Researcher: The target is the Cupin 2 conserved barrel domain-containing protein from Rhodospirillales; the sequence may be one domain of it.
Target sequence: MQADLSAAETAYREKARQDGFSDPVEKMVEADRFNAVHTHEETLFLFIQAGQLTVDKADGQVVGTPGKTITVAAGLDHTERAGPEGAMILVSRR
Starting antibody Fv, each chain numbered sequentially: VH: EVKLEESGGGLVQAGGSMKLSCVASGFTLSKYWMNWVRQSPEKGLEWVAEILSEDVDGATHYAESVKGRFSISRDDSRSTVYLQMNNLRAEDTGIYYCTRRSLNPGSEMDYWGQGTSVTVSS VL: DIVLTQSPASLAVSPGQRATISCRPSESVKIGGIYFLNWFQQKPGQPPKLLIYAASKLASGVPARFTGSGSGTDFSLNIHPMEEDDIAMYFCQQLVSHPHTFGGGTKLEIK

Backbone model:
């Protein structure tokens, strides 16, 4: 439901602000995009607006569907894969 | 057809600076993650720095031994990767290779340049 | 840092025989079903040349007598049959985490 997704996005933005993350930036990830293992110097706090983004780590997998958040800790080795329709996401950093 | 060509090495005094270049041909540099790896008899192969493609935030990463002294950068319009080396030390002596990470899921270092020699005298 | 322990440091093998080189990472090199472990060959005066990637996949243009295998923290490079052209240093490498690290190398010689 659009209303449920809108409420989830509002909660994400509030939590990002409360936890000291930057203002979220929209990012489009193309269909089936795969990023091999890498890290970020900042912690990423993601919100899935549309599509799917899957993050694999040494200790497991997180499948991000619309309305879900994903946190990738600074320095954490991971891979990313977008689903067959890509992903629209919000990215905030700390 | 894929070719990486390093240049800019030579003899430099400790405390000095040097900038290495790596010119890429036969592929579209902007799609690839790029690395510098050095080699010396004492330490063998040692990863130095990595720069990701811009569409994965262009992040840079450095070995602890060079952090704060070295800076990796890319100019995709010139198909060139750079390594700026400051405050050089004797232990930075070695052959510096530019290498490309493939687009395969394993992102392996599939092509290497011939290397450029850096000698840091005390 | 992930330390890659290679053994033996030096190995002499007769032509036609089998050479086996071991690489043991100090930590897992696997994420998302992919082993980020590679093998390189290096001859004097040349850059490293990729032989095997993702633990077991043969790089383009590399003869099938090179095979990679292993799982967990125990990997090997096998060369069979050994040829004189295979005299070189061999290195394993992990790309699963920063810093990316290499094994100490194995010198392969003709017996």
Every effect here is read from a structure prediction model's interface score, and no experiment has confirmed any of it. Would the design with heavy L52F, light G32K, light F36R and light L95F bind the target less well than the template?

Modeller: Yes, much less well, by prediction. In the template, heavy Leu52 packs against the target's His38 and light Phe36 against its Val37, while light Gly32 and Leu95 only graze Asp56 and Val37. With all four swaps the model settles on no reliable placement, so there are no new contacts to read. Charged Arg36 probably suits nonpolar Val37 poorly, though the four swaps can't be separated. The template stays.

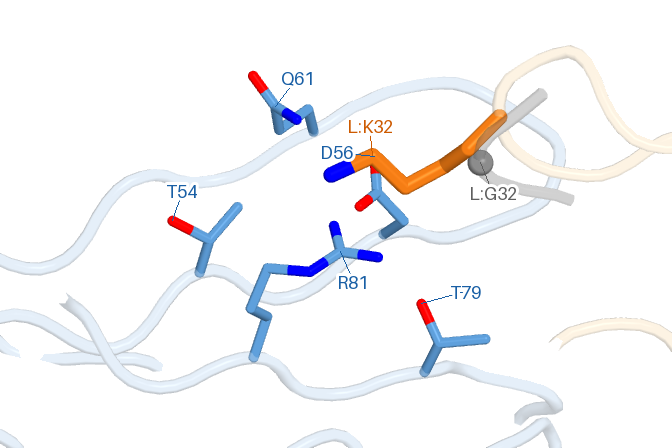
Light G32K laid onto the earlier pose, with the old side chain gray, the new one orange, and target residues including Asp56 and Gln61 blue. Here and below, any dashes link polar atoms that lie close in one sampled model; the text counts only contacts that most of the models share.

Researcher: Is the design with heavy R101L and heavy E108G worse at binding the target than the template?

Modeller: No, it is predicted to be better. Heavy Arg101 brushes the target's Val37; Leu101 brushes Ala36 instead. Position 108 has no steady contact before or after. Elsewhere, light Phe36 adds packing on Phe34 and Thr79, and heavy Lys31 gains a backbone hydrogen bond to Arg33. Removing a charge beside nonpolar residues may help, but the pair is untested apart. Both swaps join the template.

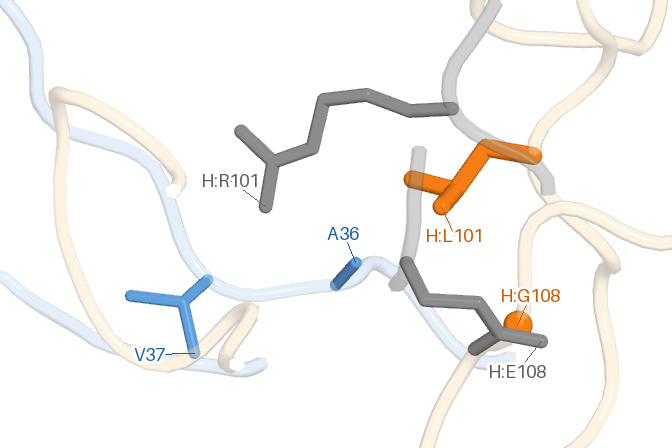
Heavy R101L and E108G beside the target's Ala36 and Val37.

Researcher: Are heavy W33F and heavy N104D, together, expected to be affinity-enhancing or affinity-reducing?

Modeller: Expected to be enhancing. Heavy Trp33 packs on the target's Asn35, Ala36 and His38; Phe33 keeps the last two and gives up Asn35. Asp104 touches Phe34 as lightly as Asn104 did. The contacts don't explain the gain. Phe33 and Asp104 enter the template.

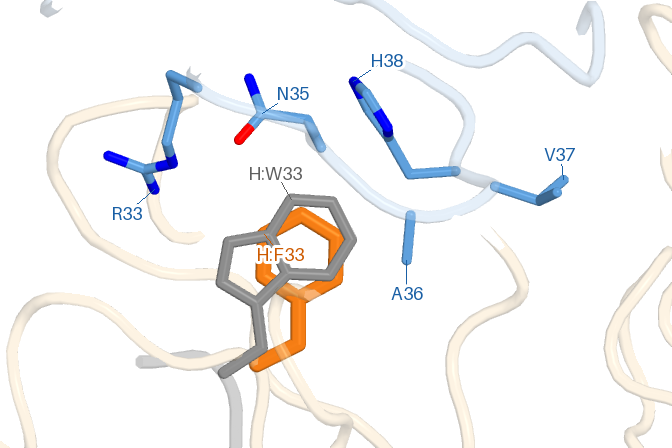
Heavy W33F near the target's Asn35, Ala36 and His38.

Researcher: Can I order heavy D57E, heavy L101W, light I34Y and light F36L without worrying about losing binding?

Modeller: No, binding likely drops, and by a lot. Heavy Glu57 trades Asp57's hydrogen bond to the target's His40 for a salt bridge with Arg93, and Trp101 now packs on Ala36. Light Tyr34 merely grazes Arg81. Light Phe36 had packed on Phe34, Val37 and Thr79; Leu36 only skims Val37. Losing that aromatic surface is a plausible cause, but not an isolated one. The template is unchanged.

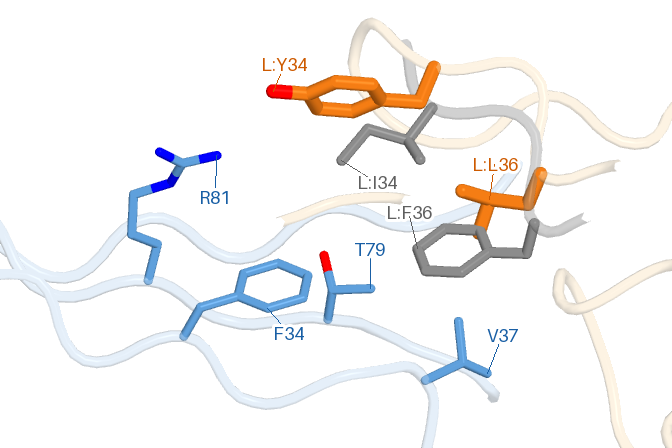
Light F36L and I34Y, with the target's Phe34, Val37, Thr79 and Arg81.

Researcher: True or false: heavy K31P, heavy L52A, heavy D104G and light S97I would cost the binder some of its binding to the target?

Modeller: True, a large loss is predicted. Heavy Pro31 keeps the backbone hydrogen bond to the target's Arg33, and heavy Gly104 and light Ile97 still lightly touch Phe34 and Asp77, as their predecessors did. Heavy Ala52, however, loses Leu52's packing on His38, perhaps because it is so much smaller. Light Phe36 also comes away from Val37 and Thr79. The blame can't be divided among the four, and none is kept.

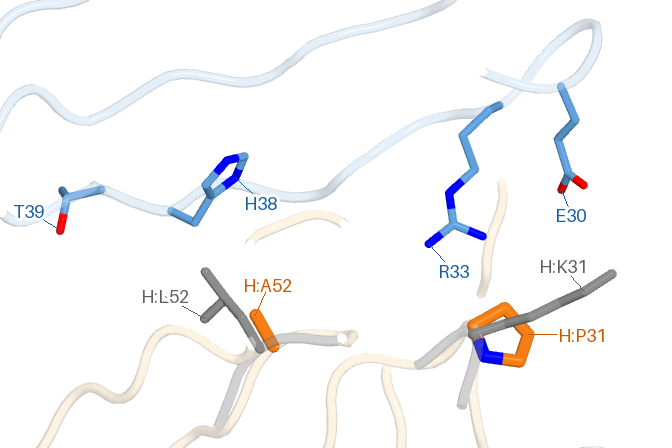
Heavy K31P and L52A, with the target's Arg33 and His38 among the residues drawn.

Researcher: True or false: the design with heavy F33W and heavy D57G binds the target less tightly than the template does?

Modeller: True, it is predicted to bind less tightly. Heavy Trp33 keeps the target's Ala36 and His38 and regains Asn35. Gly57 has no side chain to replace Asp57's hydrogen bond to His40, which may be what hurts. Heavy Lys31's backbone bond to Arg33 and Val56's packing on His38 also vanish. The template stands.

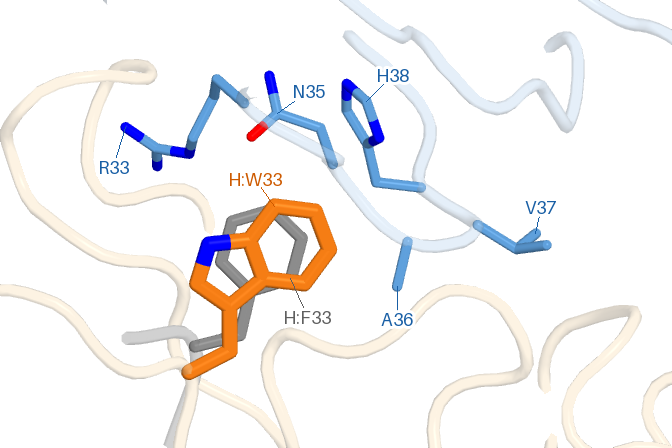
Heavy F33W against the target's Asn35, Ala36 and His38.

Researcher: Would the design with heavy F33A, heavy S53I, heavy L101I and light I31R bind the target less well than the template?

Modeller: Yes, less well, according to the model. Heavy Ala33 loses all steady contact, where Phe33 packed on the target's Ala36 and His38; its small size is a likely factor. Heavy Ile53 and Ile101 make only light contacts, like the residues they replace. Light Arg31 stays on Asp56 and Asp77 but leaves Val37 and Lys57. Heavy Asp55 loses its salt bridge with Arg33 too. Nothing carries forward.

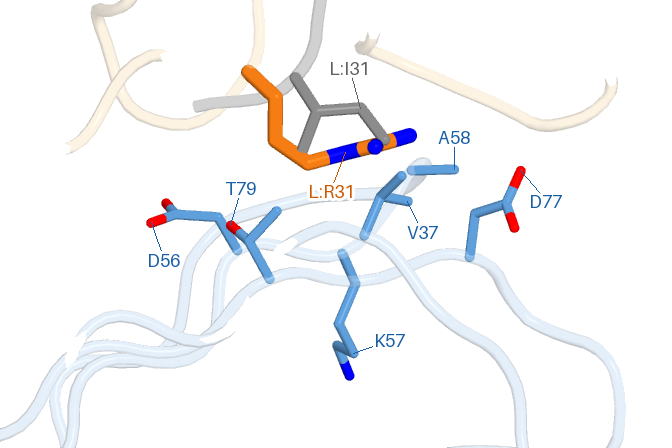
Light I31R among the target's Val37, Asp56, Lys57 and Asp77.

Researcher: Is the design with heavy D57H, light G32L, light F36Q and light L95S worse at binding the target than the template?

Modeller: Yes, it is predicted to be far worse. Light Leu32 gains packing on the target's Phe34, Asp56 and Gln61, plus a backbone hydrogen bond to Asp56. Heavy His57 leaves His40 to pack on and hydrogen-bond to Arg93. Light Ser95 grazes Val37, as Leu95 did. But light Gln36 barely meets Phe34, and a polar side chain probably fits that greasy spot badly. With four swaps at once, that remains a guess. The template holds.

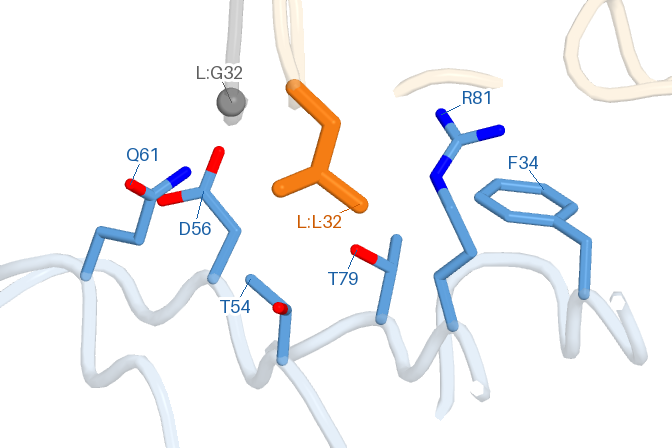
Light G32L near the target's Phe34, Asp56 and Gln61.

Researcher: Are heavy L52Y, heavy D57E, heavy L103F and light F36I expected to be affinity-enhancing or affinity-reducing?

Modeller: Expected to be reducing. On the heavy chain, Tyr52 keeps Leu52's packing on the target's His38 and adds a side-chain hydrogen bond to the backbone of Thr39. Glu57 exchanges His40 for a salt bridge with Arg93, and Phe103 packs on Arg33. Light Ile36, though, holds none of Phe36's contacts with Phe34, Val37 and Thr79. The missing aromatic ring may outweigh the gains. All four are dropped.

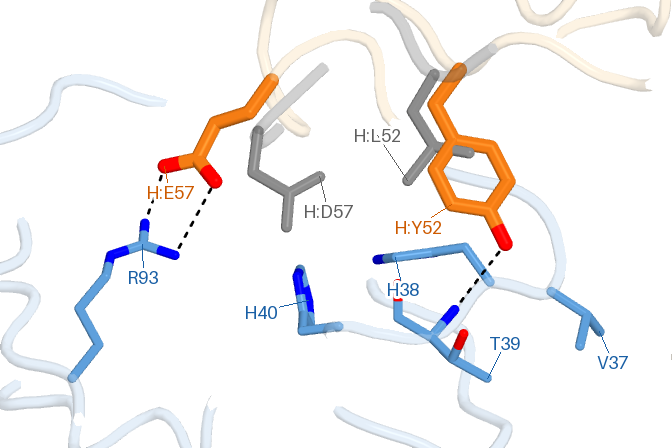
Heavy L52Y and D57E, with the target's His38, Thr39, His40 and Arg93.

Researcher: Can I order heavy V56L and light I31T without worrying about losing binding?

Modeller: Yes, binding should improve. Heavy Val56 packs on the target's His38; the larger Leu56 covers Asn35 as well, which may help. Light Thr31 only grazes Asp56, Lys57 and Thr79, where Ile31 packed on Val37, Asp56, Lys57 and Asp77. Heavy Asp55 gains a hydrogen bond to Asn35, while Asp57 loses His40. The swaps aren't tested singly; both enter the template.

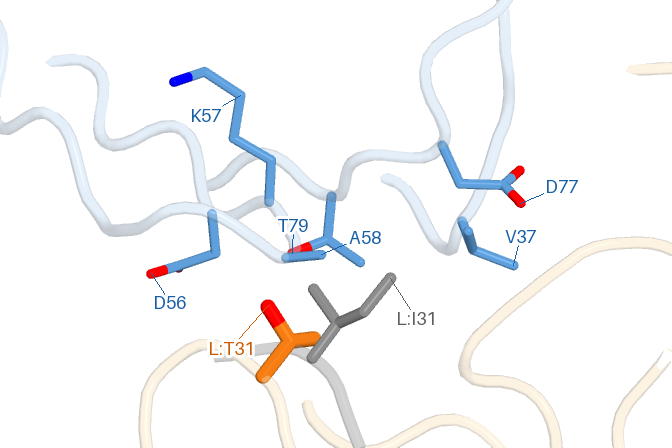
Light I31T beside the target's Asp56, Lys57 and Thr79.

Researcher: True or false: heavy F33W and heavy L103T would cost the binder some of its binding to the target?

Modeller: True, with a large predicted loss. Heavy Trp33 adds the target's Val37 to Phe33's contacts with Asn35, Ala36 and His38. Thr103 packs on Arg33 and forms a backbone-to-backbone hydrogen bond with Phe34, both of which Leu103 only grazed. Yet heavy Asp55 loses its salt bridge with Arg33 and its bond to Asn35, and that lost charge pairing may matter most. Phe33 and Leu103 remain.

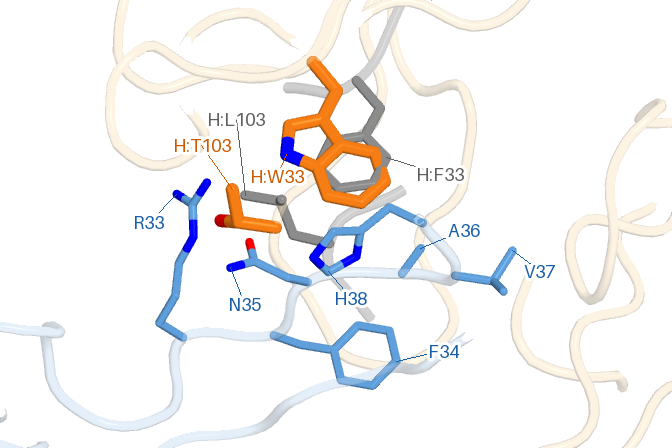
Heavy F33W and L103T, with the target's Arg33, Phe34 and Val37 among the residues drawn.

Researcher: True or false: the design with heavy L103T and light T31F binds the target less tightly than the template does?

Modeller: True, it is predicted to bind less tightly. Light Phe31 packs widely, on the target's Val37, Asp56, Lys57, Ala58, Asp77, His78 and Thr79, where Thr31 made light contact with three residues. Heavy Thr103, like Leu103, makes only light contacts. Light His98 lets go of Val37 and Asp77, but the contacts overall don't account for the drop. The template keeps Leu103 and Thr31.

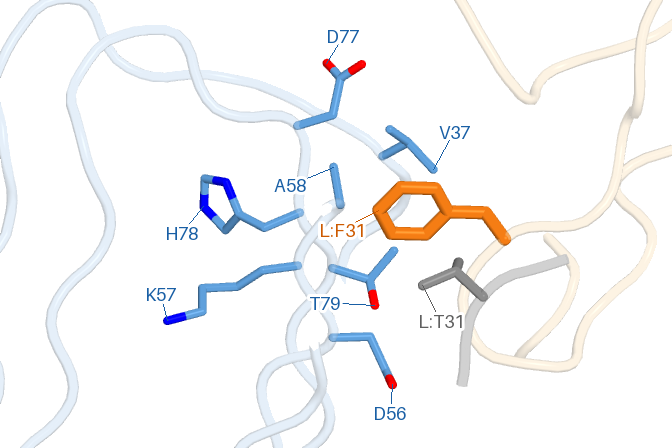
Light T31F among the target's Val37, Lys57, Asp77 and His78.

Researcher: Would heavy F33W with heavy D57G, now placed on the newer template, bind the target less well than that template?

Modeller: Yes, much less well, the model suggests. Heavy Trp33 packs on the same target residues as Phe33: Asn35, Ala36 and His38. Gly57 gives up Asp57's light contact with Arg93, and losing a negative charge near that arginine may hurt. Heavy Lys31 also loses its salt bridge with Glu30 and its backbone bond to Arg33. Neither swap is adopted.

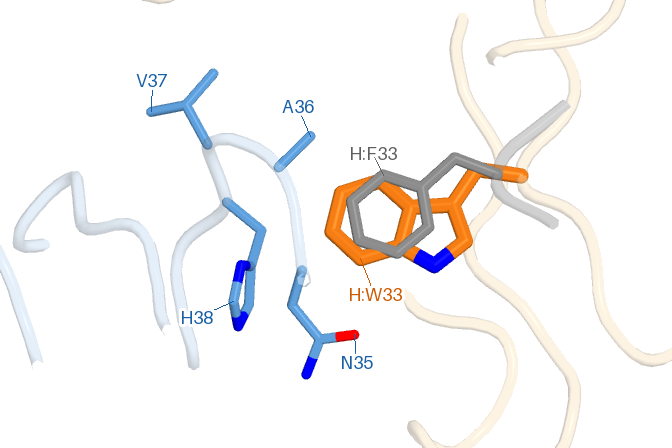
Heavy F33W on the newer template, facing the target's Asn35, Ala36 and His38.

Researcher: Is the design with heavy F33W, heavy L103N, heavy P105Y and light T31F worse at binding the target than the template?

Modeller: No, it is predicted to be better. Heavy Trp33 and Tyr105 pack on the same target residues as Phe33 and Pro105 did, the latter pair on Phe34 and Arg81. Heavy Asn103 forms a backbone-to-backbone hydrogen bond with Phe34. Light Phe31 again packs across seven residues, from Val37 to Thr79. That broad aromatic surface may contribute, but light T31F also appeared in a weaker design, so the combination seems to matter. All four join the template.

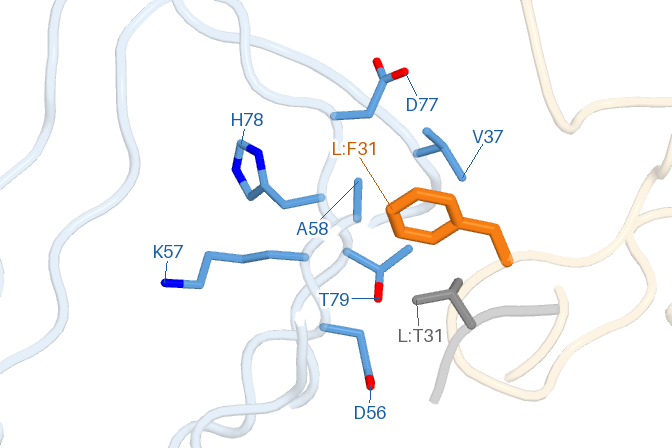
Light T31F in the four-swap design, with the target's Val37, Lys57, Asp77 and His78.

Researcher: Are heavy L52E, heavy N103L, heavy S107Y and light I34V expected to be affinity-enhancing or affinity-reducing?

Modeller: Expected to be strongly reducing. Heavy Glu52 grazes the target's His38, as Leu52 now does. Heavy Leu103 packs on Arg33 but loses Asn103's backbone bond to Phe34. Heavy Tyr107 keeps Ser107's packing on Phe34 and adds Ala36. Light Val34 loses Ile34's packing on Phe34, perhaps because it is smaller. No single swap can be blamed, and the template stays.

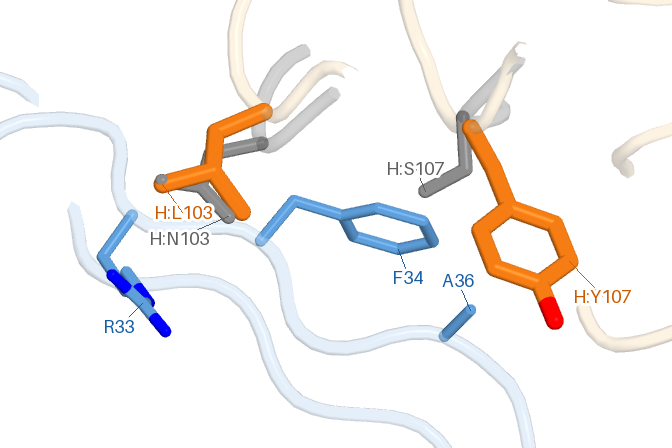
Heavy N103L and S107Y around the target's Arg33, Phe34 and Ala36.

Researcher: Can I order heavy W33Y and heavy D55E without worrying about losing binding?

Modeller: No, binding likely drops. Heavy Tyr33 hydrogen-bonds to the target's His38 and the backbone of Ala36, but no longer packs on Asn35 as Trp33 does. Heavy Glu55 keeps Asp55's salt bridge with Arg33 and bond to Asn35, and adds a salt bridge with Lys27. Tyrosine's smaller aromatic surface may cost more than the polar contacts return. Neither swap is kept.

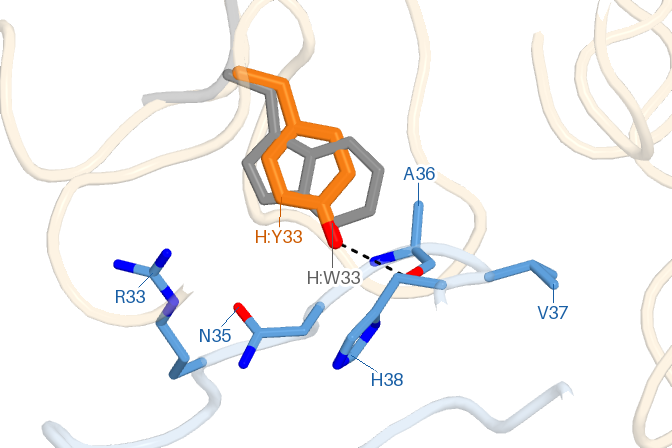
Heavy W33Y near the target's Asn35, Ala36 and His38.

Researcher: Which design finishes as the overall best?

Modeller: The one that brought in heavy Trp33, Asn103 and Tyr105 with light Phe31, on top of the earlier accepted swaps. It is predicted to bind far better than the starting antibody.
Final design: VH: EVKLEESGGGLVQAGGSMKLSCVASGFTLSKYWMNWVRQSPEKGLEWVAEILSEDLDGATHYAESVKGRFSISRDDSRSTVYLQMNNLRAEDTGIYYCTRLSNDYGSGMDYWGQGTSVTVSS VL: DIVLTQSPASLAVSPGQRATISCRPSESVKFGGIYFLNWFQQKPGQPPKLLIYAASKLASGVPARFTGSGSGTDFSLNIHPMEEDDIAMYFCQQLVSHPHTFGGGTKLEIK

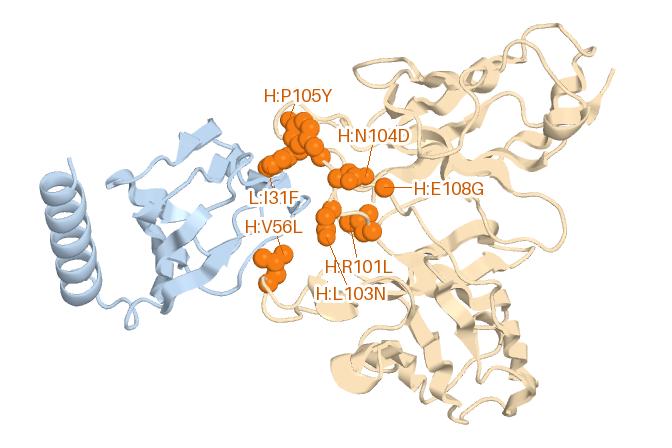
The whole final complex, target pale blue and binder pale orange, with side chains that differ from the start shown as orange spheres.

Researcher: So what does this target want from a binder?

Modeller: The predictions favor aromatic and greasy side chains around the target's Phe34 to His38, framed by acids near its arginines.

On the light chain, keep Phe36: Arg, Leu, Gln and Ile all appear there only in weaker designs. Ile34 suits Phe34, and Phe31 offers broad packing, though its benefit depends on its partners.

On the heavy chain, position 33 favors a large aromatic. Phe and Trp each appear in improved designs, while Ala and Tyr appear only in weaker ones. Leu56 covers Asn35 and His38. Asp55 pairs with Arg33 and Asp57 with Arg93; avoid Gly57, which sits in two weaker designs. Leu52 is best left alone, since Phe, Ala, Tyr and Glu all come with losses. Asn103 supports a backbone bond to Phe34.

Most of these swaps were made in groups, so treat each preference as a lead to test singly.